# Fitting a nanobody to a ParB/Sulfiredoxin domain

How do you cover a surface that is greasy in one place and charged right beside it? This site, on a ParB/Sulfiredoxin domain-containing protein from the Terrabacteria group, mixes hydrophobic helix faces with acidic and basic side chains and exposed loop backbone. Any polar group that a binder buries here gives up its water and needs a partner in return.

All structures and binding effects here are computed predictions, not measurements.

The target: MRREDLVTHDAQIARVHEIMAVYESMGIAVQYSLRGVPLHDLIATQDAIEREKYPLVLQHVRDGDLNVPIIVEEHFIDDAEVRYVLDGHCRTRAMIELGHSRIEAYVLFSPAGTFNSNFIAVARKYGNIRVKDLKMV

The starting nanobody: QVQLVESGGALVQPGGSLRLSCAASGFPFRLFNIRWYRQAPGKEREWVAGMYPFGDSTSYEDSVKGRFTISRDDARNTVYLQMNSLKPEDTAVYYCNVEGFGEYWGQGTQVTVSS

Here is the predicted structure of the unmutated complex.
């Protein structure tokens, strides 16, 4: 993976707005906030980390030139906060490996506490595996 | 209503190339995991390649790495599988699949690699 293949700050916020526009087209009102979130409980919406991509992402995170916030969805399910990573699985894994406890994220949420999300369904299909536990392939 | 239509399957000689298409309607595929599977006669359906949302993360089964490339065209709501250096063991019906609110499959497209 080359440096120019990494997500940029501008690309990431554009992705947030694209996700919100898709939900709006489905009649679902979603908001976002930029804030730090705990790393250890983040649930994956991918079934693996790409083995060839990860070392480069890890190096850029370590060097401080990849600091773009990840994207998560936050839901209250059975009275507990649950956060799903929509984008940034490699960055999340890298931050965990480097010993951090929190990561900056665009947090998508509904004022109602939850909403109909395909990412919940995908994560459940993969066993609600946390990003820290994803295999590398 | 969600529909997926695969196309591009053909008979091709070993070493040849094909590009498969999966056209989606009824949903914006950008938020969904898009996957290619294949099923050879008498075998179970097997995963071939995947593309995660926004297309900047992809994955491949080991036997197709370096030969197959998944890509997408957002304007056409279409995902492609470029297959190069085709081998007889690539012979199968190829299916695209969208993961999300339930599971959506196309009808499949036949690829036959034979001299």
């Amino acid at each position: 993976m080359r440096r120019e293949d990494l997500v940029t700050h501008d690309a990431q916020i554009a992705r947030v707005h694209e996700i919100m526009a898709v939900y709006e087209s489905m009649g679902i009102a979603v908001q976002y906030s930029l804030r730090g979130v705990p790393l250890h409980d983040l649930i994956a919406t991918q079934d693996a980390i790409e083995r060839e991509k990860y070392p480069l992402v890890l190096q850029h995170v370590r060097d401080g030139d990849l600091n773009v916030p990840i994207i998560v969805e936050e839901h209250f399910i059975d009275d507990a906060e649950v956060r799903y990573v929509l984008d940034g699985h490699c960055r999340t894994r890298a931050m965990i490996e480097l010993g951090h406890s929190r990561i900056e994220a665009y947090v998508l949420f509904s004022p109602a506490g939850t909403f109909n999300s395909n990412f919940i369904a995908v994560a459940r299909k993969y066993g609600n595996i946390r990003v820290k536990d994803l295999k590398m392939v | 209503q969600v529909q997926l239509v695969e196309s591009g399957g053909a008979l091709v000689q070993p070493g040849g190339s094909l590009r498969l298409s999966c056209a989606a309607s009824g949903f914006p595929f950008r938020l969904f995991n898009i996957r290619w599977y294949r099923q050879a006669p008498g075998k179970e359906r097997e995963w071939v390649a995947g593309m995660y949302p926004f297309g900047d993360s992809t994955s491949y089964e080991d036997s197709v790495k370096g030969r197959f490339t998944i890509s997408r065209d957002d304007a056409r709501n279409t995902v492609y599988l470029q297959m190069n250096s085709l081998k007889p063991e690539d012979t199968a019906v190829y299916y695209c699949n969208v993961e999300g609110f339930g599971e959506y499959w196309g009808q499949g497209t036949q690829v036959t690699v034979s001299s």

Residues are numbered sequentially along each chain, without an antibody numbering scheme. Every swap is in the nanobody, and each mutant is built on and compared with the running best.

## P28G + F54S

Binder P28, in CDR1, rests on target V22, while F54, in CDR2, lies against target R15 and I19. What happens when both shrink?

Result: The calculation disfavors the pair, and no reliable pose emerges. Lost hydrophobic surface is a plausible cause, though neither swap can be singled out.

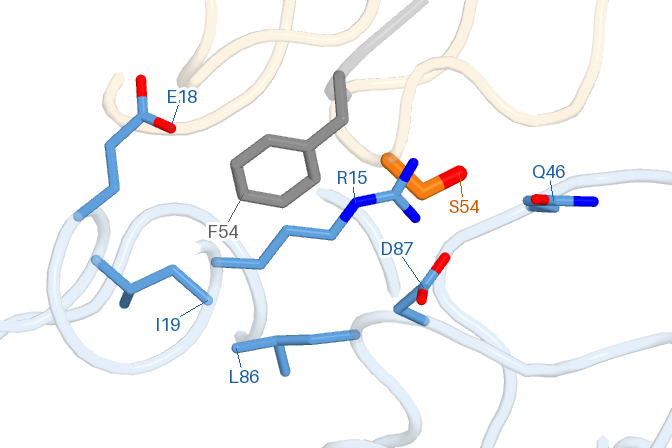
F54S laid onto the earlier pose near target R15 and I19, with the old side chain gray, the new one orange and target residues blue. Here and below, any dashes link polar atoms that lie close in one sampled model; the text counts only contacts that most of the models share.

## E99Q

In CDR3, E99 packs against target K125 and Y126, forming a salt bridge with the first and a hydrogen bond with the second. How does a neutral amide compare?

Result: It is favored, and becomes the running best. Q99 keeps the Y126 hydrogen bond and touches K125 without the salt bridge. An amide may be cheaper to bury, especially as binder E103 already pairs with K125, but the contacts alone don't explain the gain.

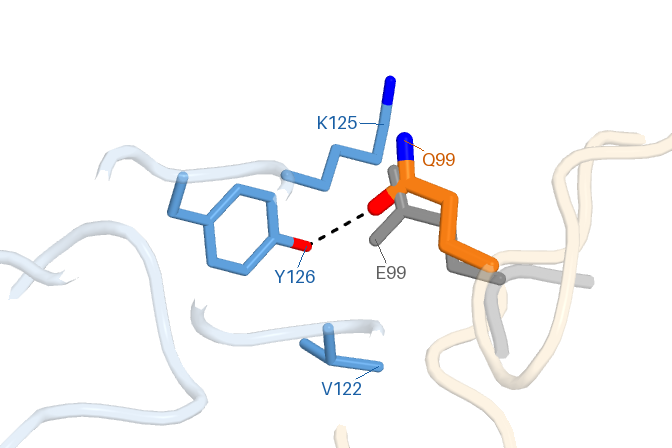
E99Q beside target K125 and Y126.

## G55R + S57T

In CDR2, G55 only grazes target R15 and D87, and S57 is similarly distant from target Q46 and K53. How do larger side chains fare?

Result: The pair is strongly disfavored, and the model cannot place it with confidence. Arginine may crowd the loop or disturb a turn that needs glycine, although threonine could share the blame.

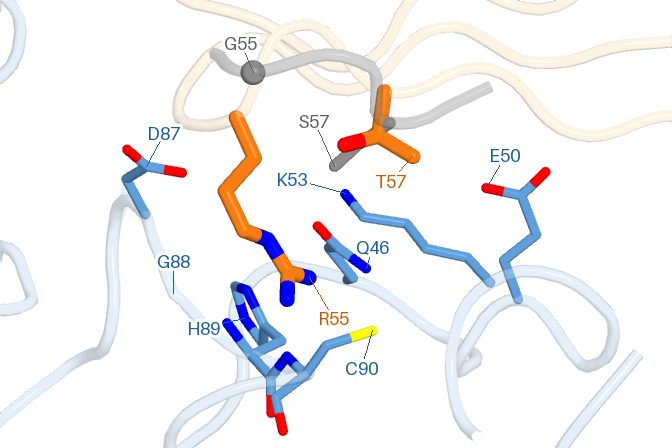
G55R + S57T laid onto the earlier pose near target Q46, K53 and D87.

## P53I

CDR2's P53 scarcely reaches target F119. What does isoleucine do there?

Result: The calculation strongly favors it, so I53 joins Q99 in the running best. It packs on F119, and nearby binder D56 gains a salt bridge to target R15 and a backbone hydrogen bond to target K53. The larger aliphatic side chain probably covers the aromatic ring better, and removing proline may also let the loop settle.

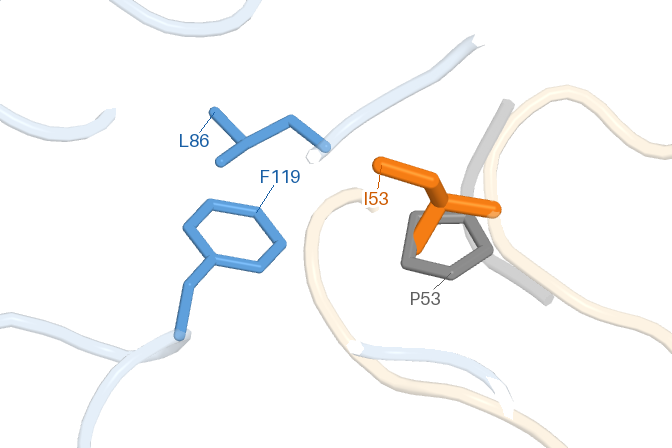
P53I beside target L86 and F119.

## N33L

N33, in CDR1, hydrogen-bonds to the target's T45 backbone and to Y126. Can a hydrophobic residue of similar size stand in?

Result: This mutant is heavily disfavored. L33 touches target V122 but can make neither hydrogen bond, and the salt bridge from binder R35 to target D47 disappears. This spot seems to need a polar partner.

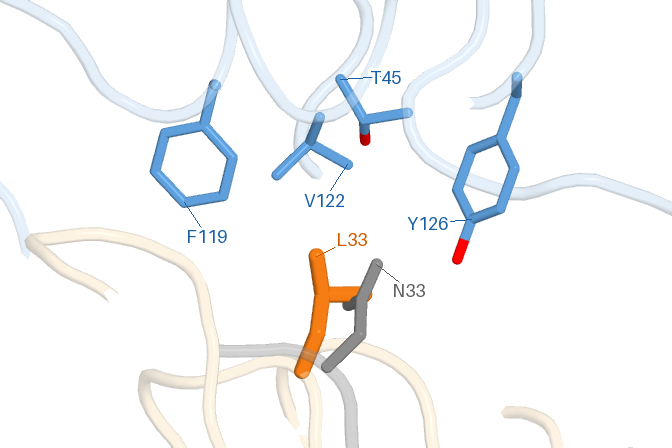
N33L among target T45, V122 and Y126.

## F32W + G100F

F32 in CDR1 now just brushes target N118, and G100 in CDR3 lightly touches target N118, A121 and V122. What comes of adding aromatic bulk at both?

Result: The calculation comes down hard against it. F100 reaches target V22, but W32 finds no lasting contact, and binder L31 loses its hold on target N118 and F119. Together, the rings probably push CDR1 out of place.

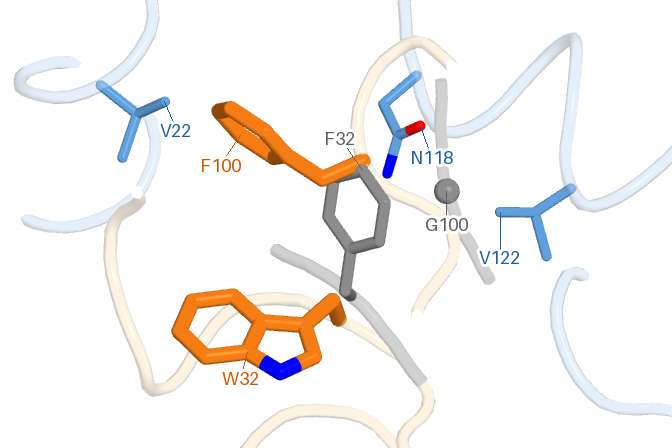
F32W + G100F near target V22, N118 and V122.

## Y52W

CDR2's Y52 packs on target Q46 and hydrogen-bonds to target D47 and the A48 backbone. How does tryptophan compare?

Result: It is disfavored. W52 lies against target Q46 and E50 but makes neither hydrogen bond, suggesting that extra ring surface is a poor trade for the hydroxyl.

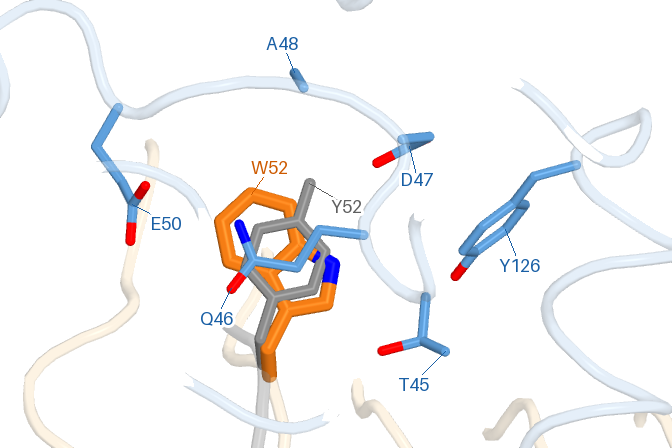
Y52W beside target Q46, D47, A48 and E50.

## I53L + S59I

Binder I53 sits on target F119, while S59, further along CDR2, hardly meets target V137. What follows from leucine at one and isoleucine at the other?

Result: The calculation favors this pair, and both swaps enter the running best. L53 stays on F119, I59 packs on target E50 and V137, and framework W47 now reaches V137 too. Binder D56 trades its salt bridge with target R15 for packing on target Q46 and D87. A new hydrophobic patch may explain the gain, though this mutant cannot separate the swaps.

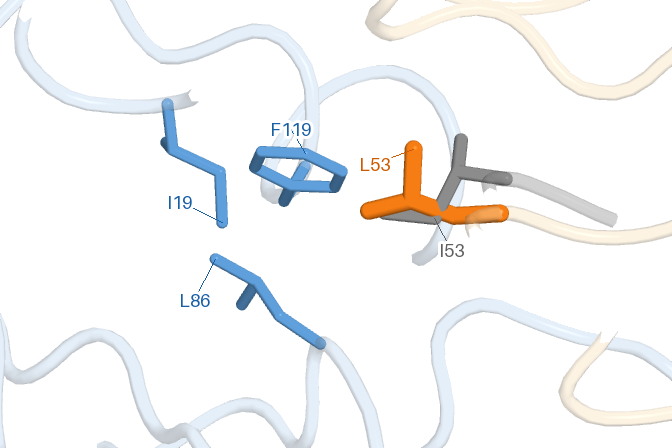
I53L near target I19, L86 and F119.

## L31F + Y52W

In CDR1, L31 nestles among target I19, V22, N118 and F119, with a backbone hydrogen bond to N118. Binder Y52 still meets target Q46 and D47. How do larger rings at both positions fare?

Result: The combination is disfavored. F31 packs only on target E18 and V22, and W52 again lacks the D47 bond. Phenylalanine may fit poorly, but Y52W was already disfavored alone, so the cost of L31F is unclear.

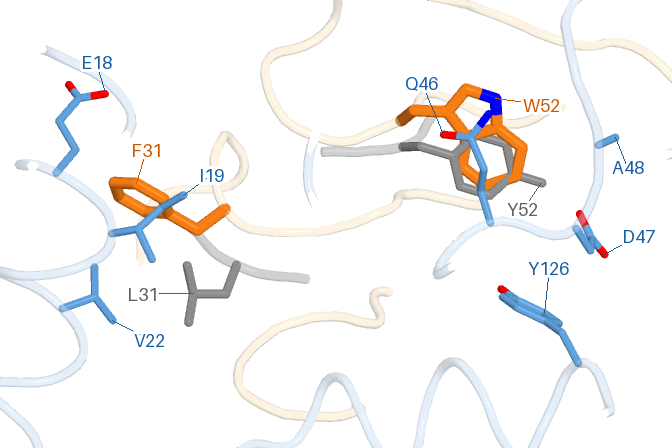
L31F + Y52W with target E18, V22, Q46 and D47.

## F101L

CDR3's F101 spans target M26, N116, S117 and N118, and its backbone hydrogen-bonds to N118. Can leucine do the same job?

Result: The calculation disfavors it. L101 keeps N116, N118 and the backbone bond but loses M26 and S117, probably because it lacks the ring's reach.

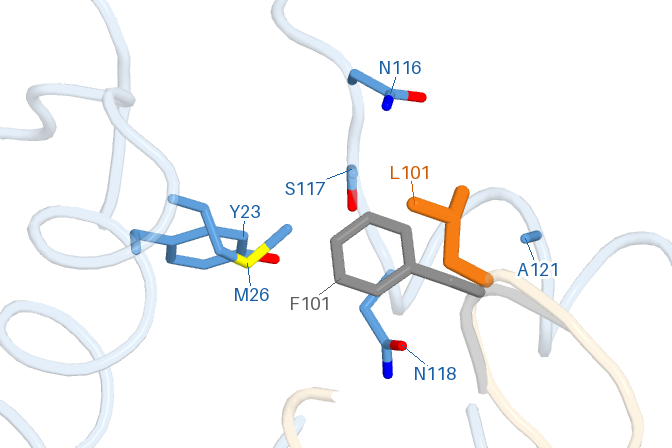
F101L near target M26, N116, S117 and N118.

## I59S

Binder I59 lies against target E50 and V137. What if it returns to serine while L53 stays?

Result: The reversal is disfavored. S59 makes only glancing contact with V137, and binder W47 loses that residue as well. This isolates a contribution from I59, most likely hydrophobic packing.

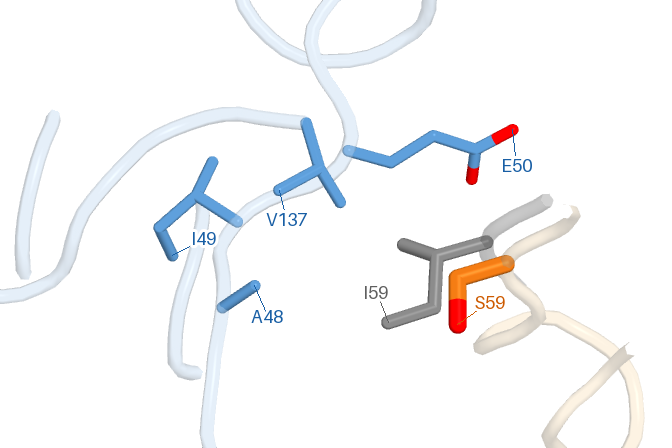
I59S beside target E50 and V137.

## L53S + D56L

Binder L53 covers target F119. D56 tucks against target Q46 and D87 to H89, hydrogen-bonding to H89 and to the G88 and H89 backbone despite the nearby negative charge of D87. What happens when polar and greasy trade places?

Result: The exchange is disfavored by the calculation. S53 still touches F119, and L56 packs on target R15 and D87 without the hydrogen bonds. Losing that network may outweigh the relief from repulsion, though the smaller serine could also cost something.

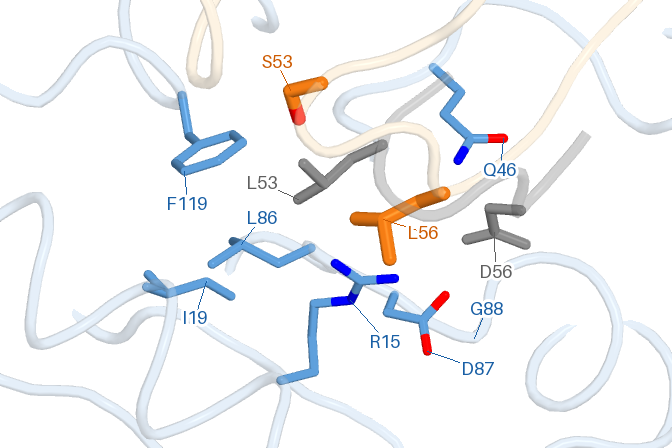
L53S + D56L among target R15, D87, G88 and F119.

## Y52E

Binder Y52 packs on target Q46 and offers its hydroxyl to target D47. How does a carboxylate behave here?

Result: Glutamate is disfavored. It keeps the Q46 contact but puts a negative charge beside D47, replacing a hydrogen bond with likely repulsion. As with tryptophan, the bond from tyrosine appears to be missed.

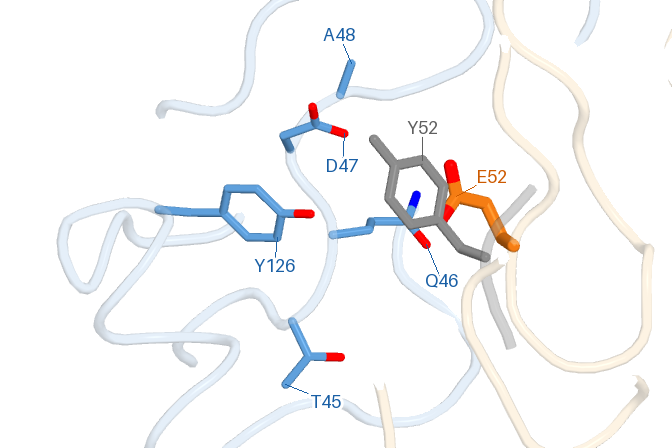
Y52E beside target Q46 and D47.

## L53P

Binder L53 rests on target F119. Does restoring the original proline matter now that I59 is present?

Result: The calculation disfavors going back. P53 makes little contact with F119, and binder D56 loses contacts with target Q46, D87 and G88. Position 53 seems both to cover the ring and to help position CDR2.

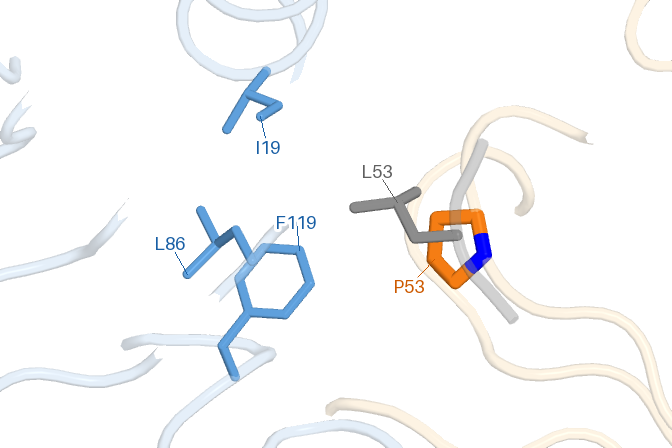
L53P near target L86 and F119.

## L31T + D56N

Binder L31 fills the space by target I19, V22 and F119, while D56 bonds to the target's G88 and H89. What do threonine and asparagine make of these spots?

Result: This pair is strongly disfavored. T31 only skims target E18, V22 and F119. N56 hydrogen-bonds to target R15 and D87 instead of G88 and H89. Either the lost packing or the rearranged bonds could be responsible.

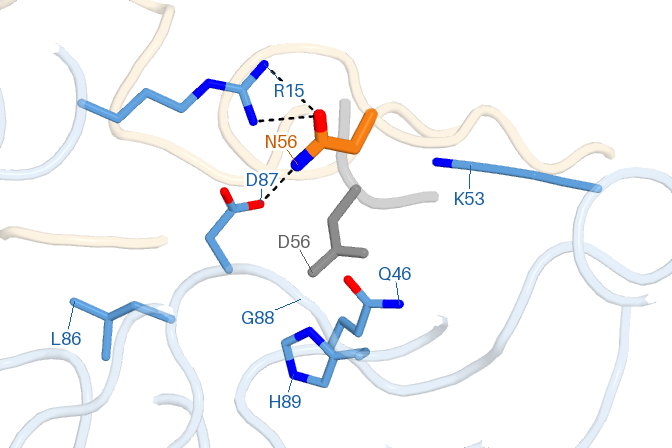
D56N among target R15, D87, G88 and H89.

## R30T + L31I

In CDR1, R30 forms a salt bridge with target E18 and leans on target V22, next to L31's contacts with target I19, V22, N118 and F119. How do two beta-branched residues compare?

Result: They are disfavored by a wide margin. T30 reaches E18 with a hydrogen bond in place of the salt bridge. I31 keeps I19 and V22 but loses N118 and F119. Both charge and shape may matter, and their effects can't be separated.

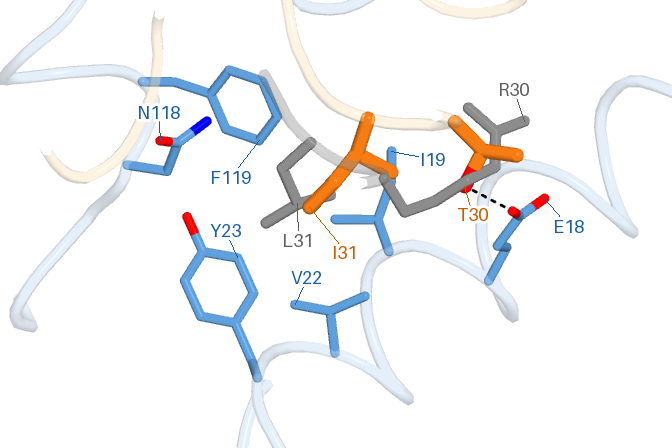
R30T + L31I near target E18, I19, V22 and F119.

## What this target wants

The overall best design carries P53L + S59I + E99Q. The calculation strongly favors it over the start and models its interface with confidence.

Its sequence: QVQLVESGGALVQPGGSLRLSCAASGFPFRLFNIRWYRQAPGKEREWVAGMYLFGDSTIYEDSVKGRFTISRDDARNTVYLQMNSLKPEDTAVYYCNVQGFGEYWGQGTQVTVSS

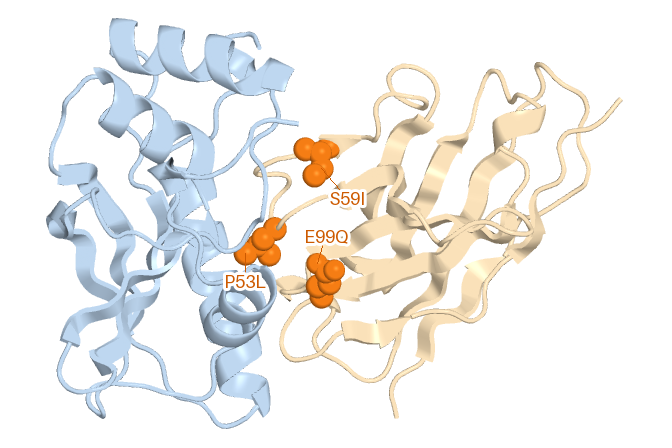
The final complex, with the target pale blue, the binder pale orange and side chains that differ from the start as orange spheres.

The predictions favor hydrophobic side chains matched to their patches: leucine or isoleucine at binder position 53 for target F119, isoleucine at 59 for target V137, and phenylalanine at 101 to reach target M26. Binder L31 and F54 also carry the modelled interface, though they were only changed alongside other residues.

At the polar spots, the predictions favor hydrogen-bonding partners: binder N33 for target T45 and Y126, Y52 for target D47, and neutral Q99 for target Y126. Binder D56 bonds to target G88 and H89, and R30, R35 and E103 pair with target E18, D47 and K125, although none of these four was tested alone.

The calculations argue against proline at binder position 53, a greasy residue at 33, and tryptophan or an acid at 52. They also disfavor the paired additions of bulk at 55 and 57 and at 32 and 100, each of which replaces a glycine.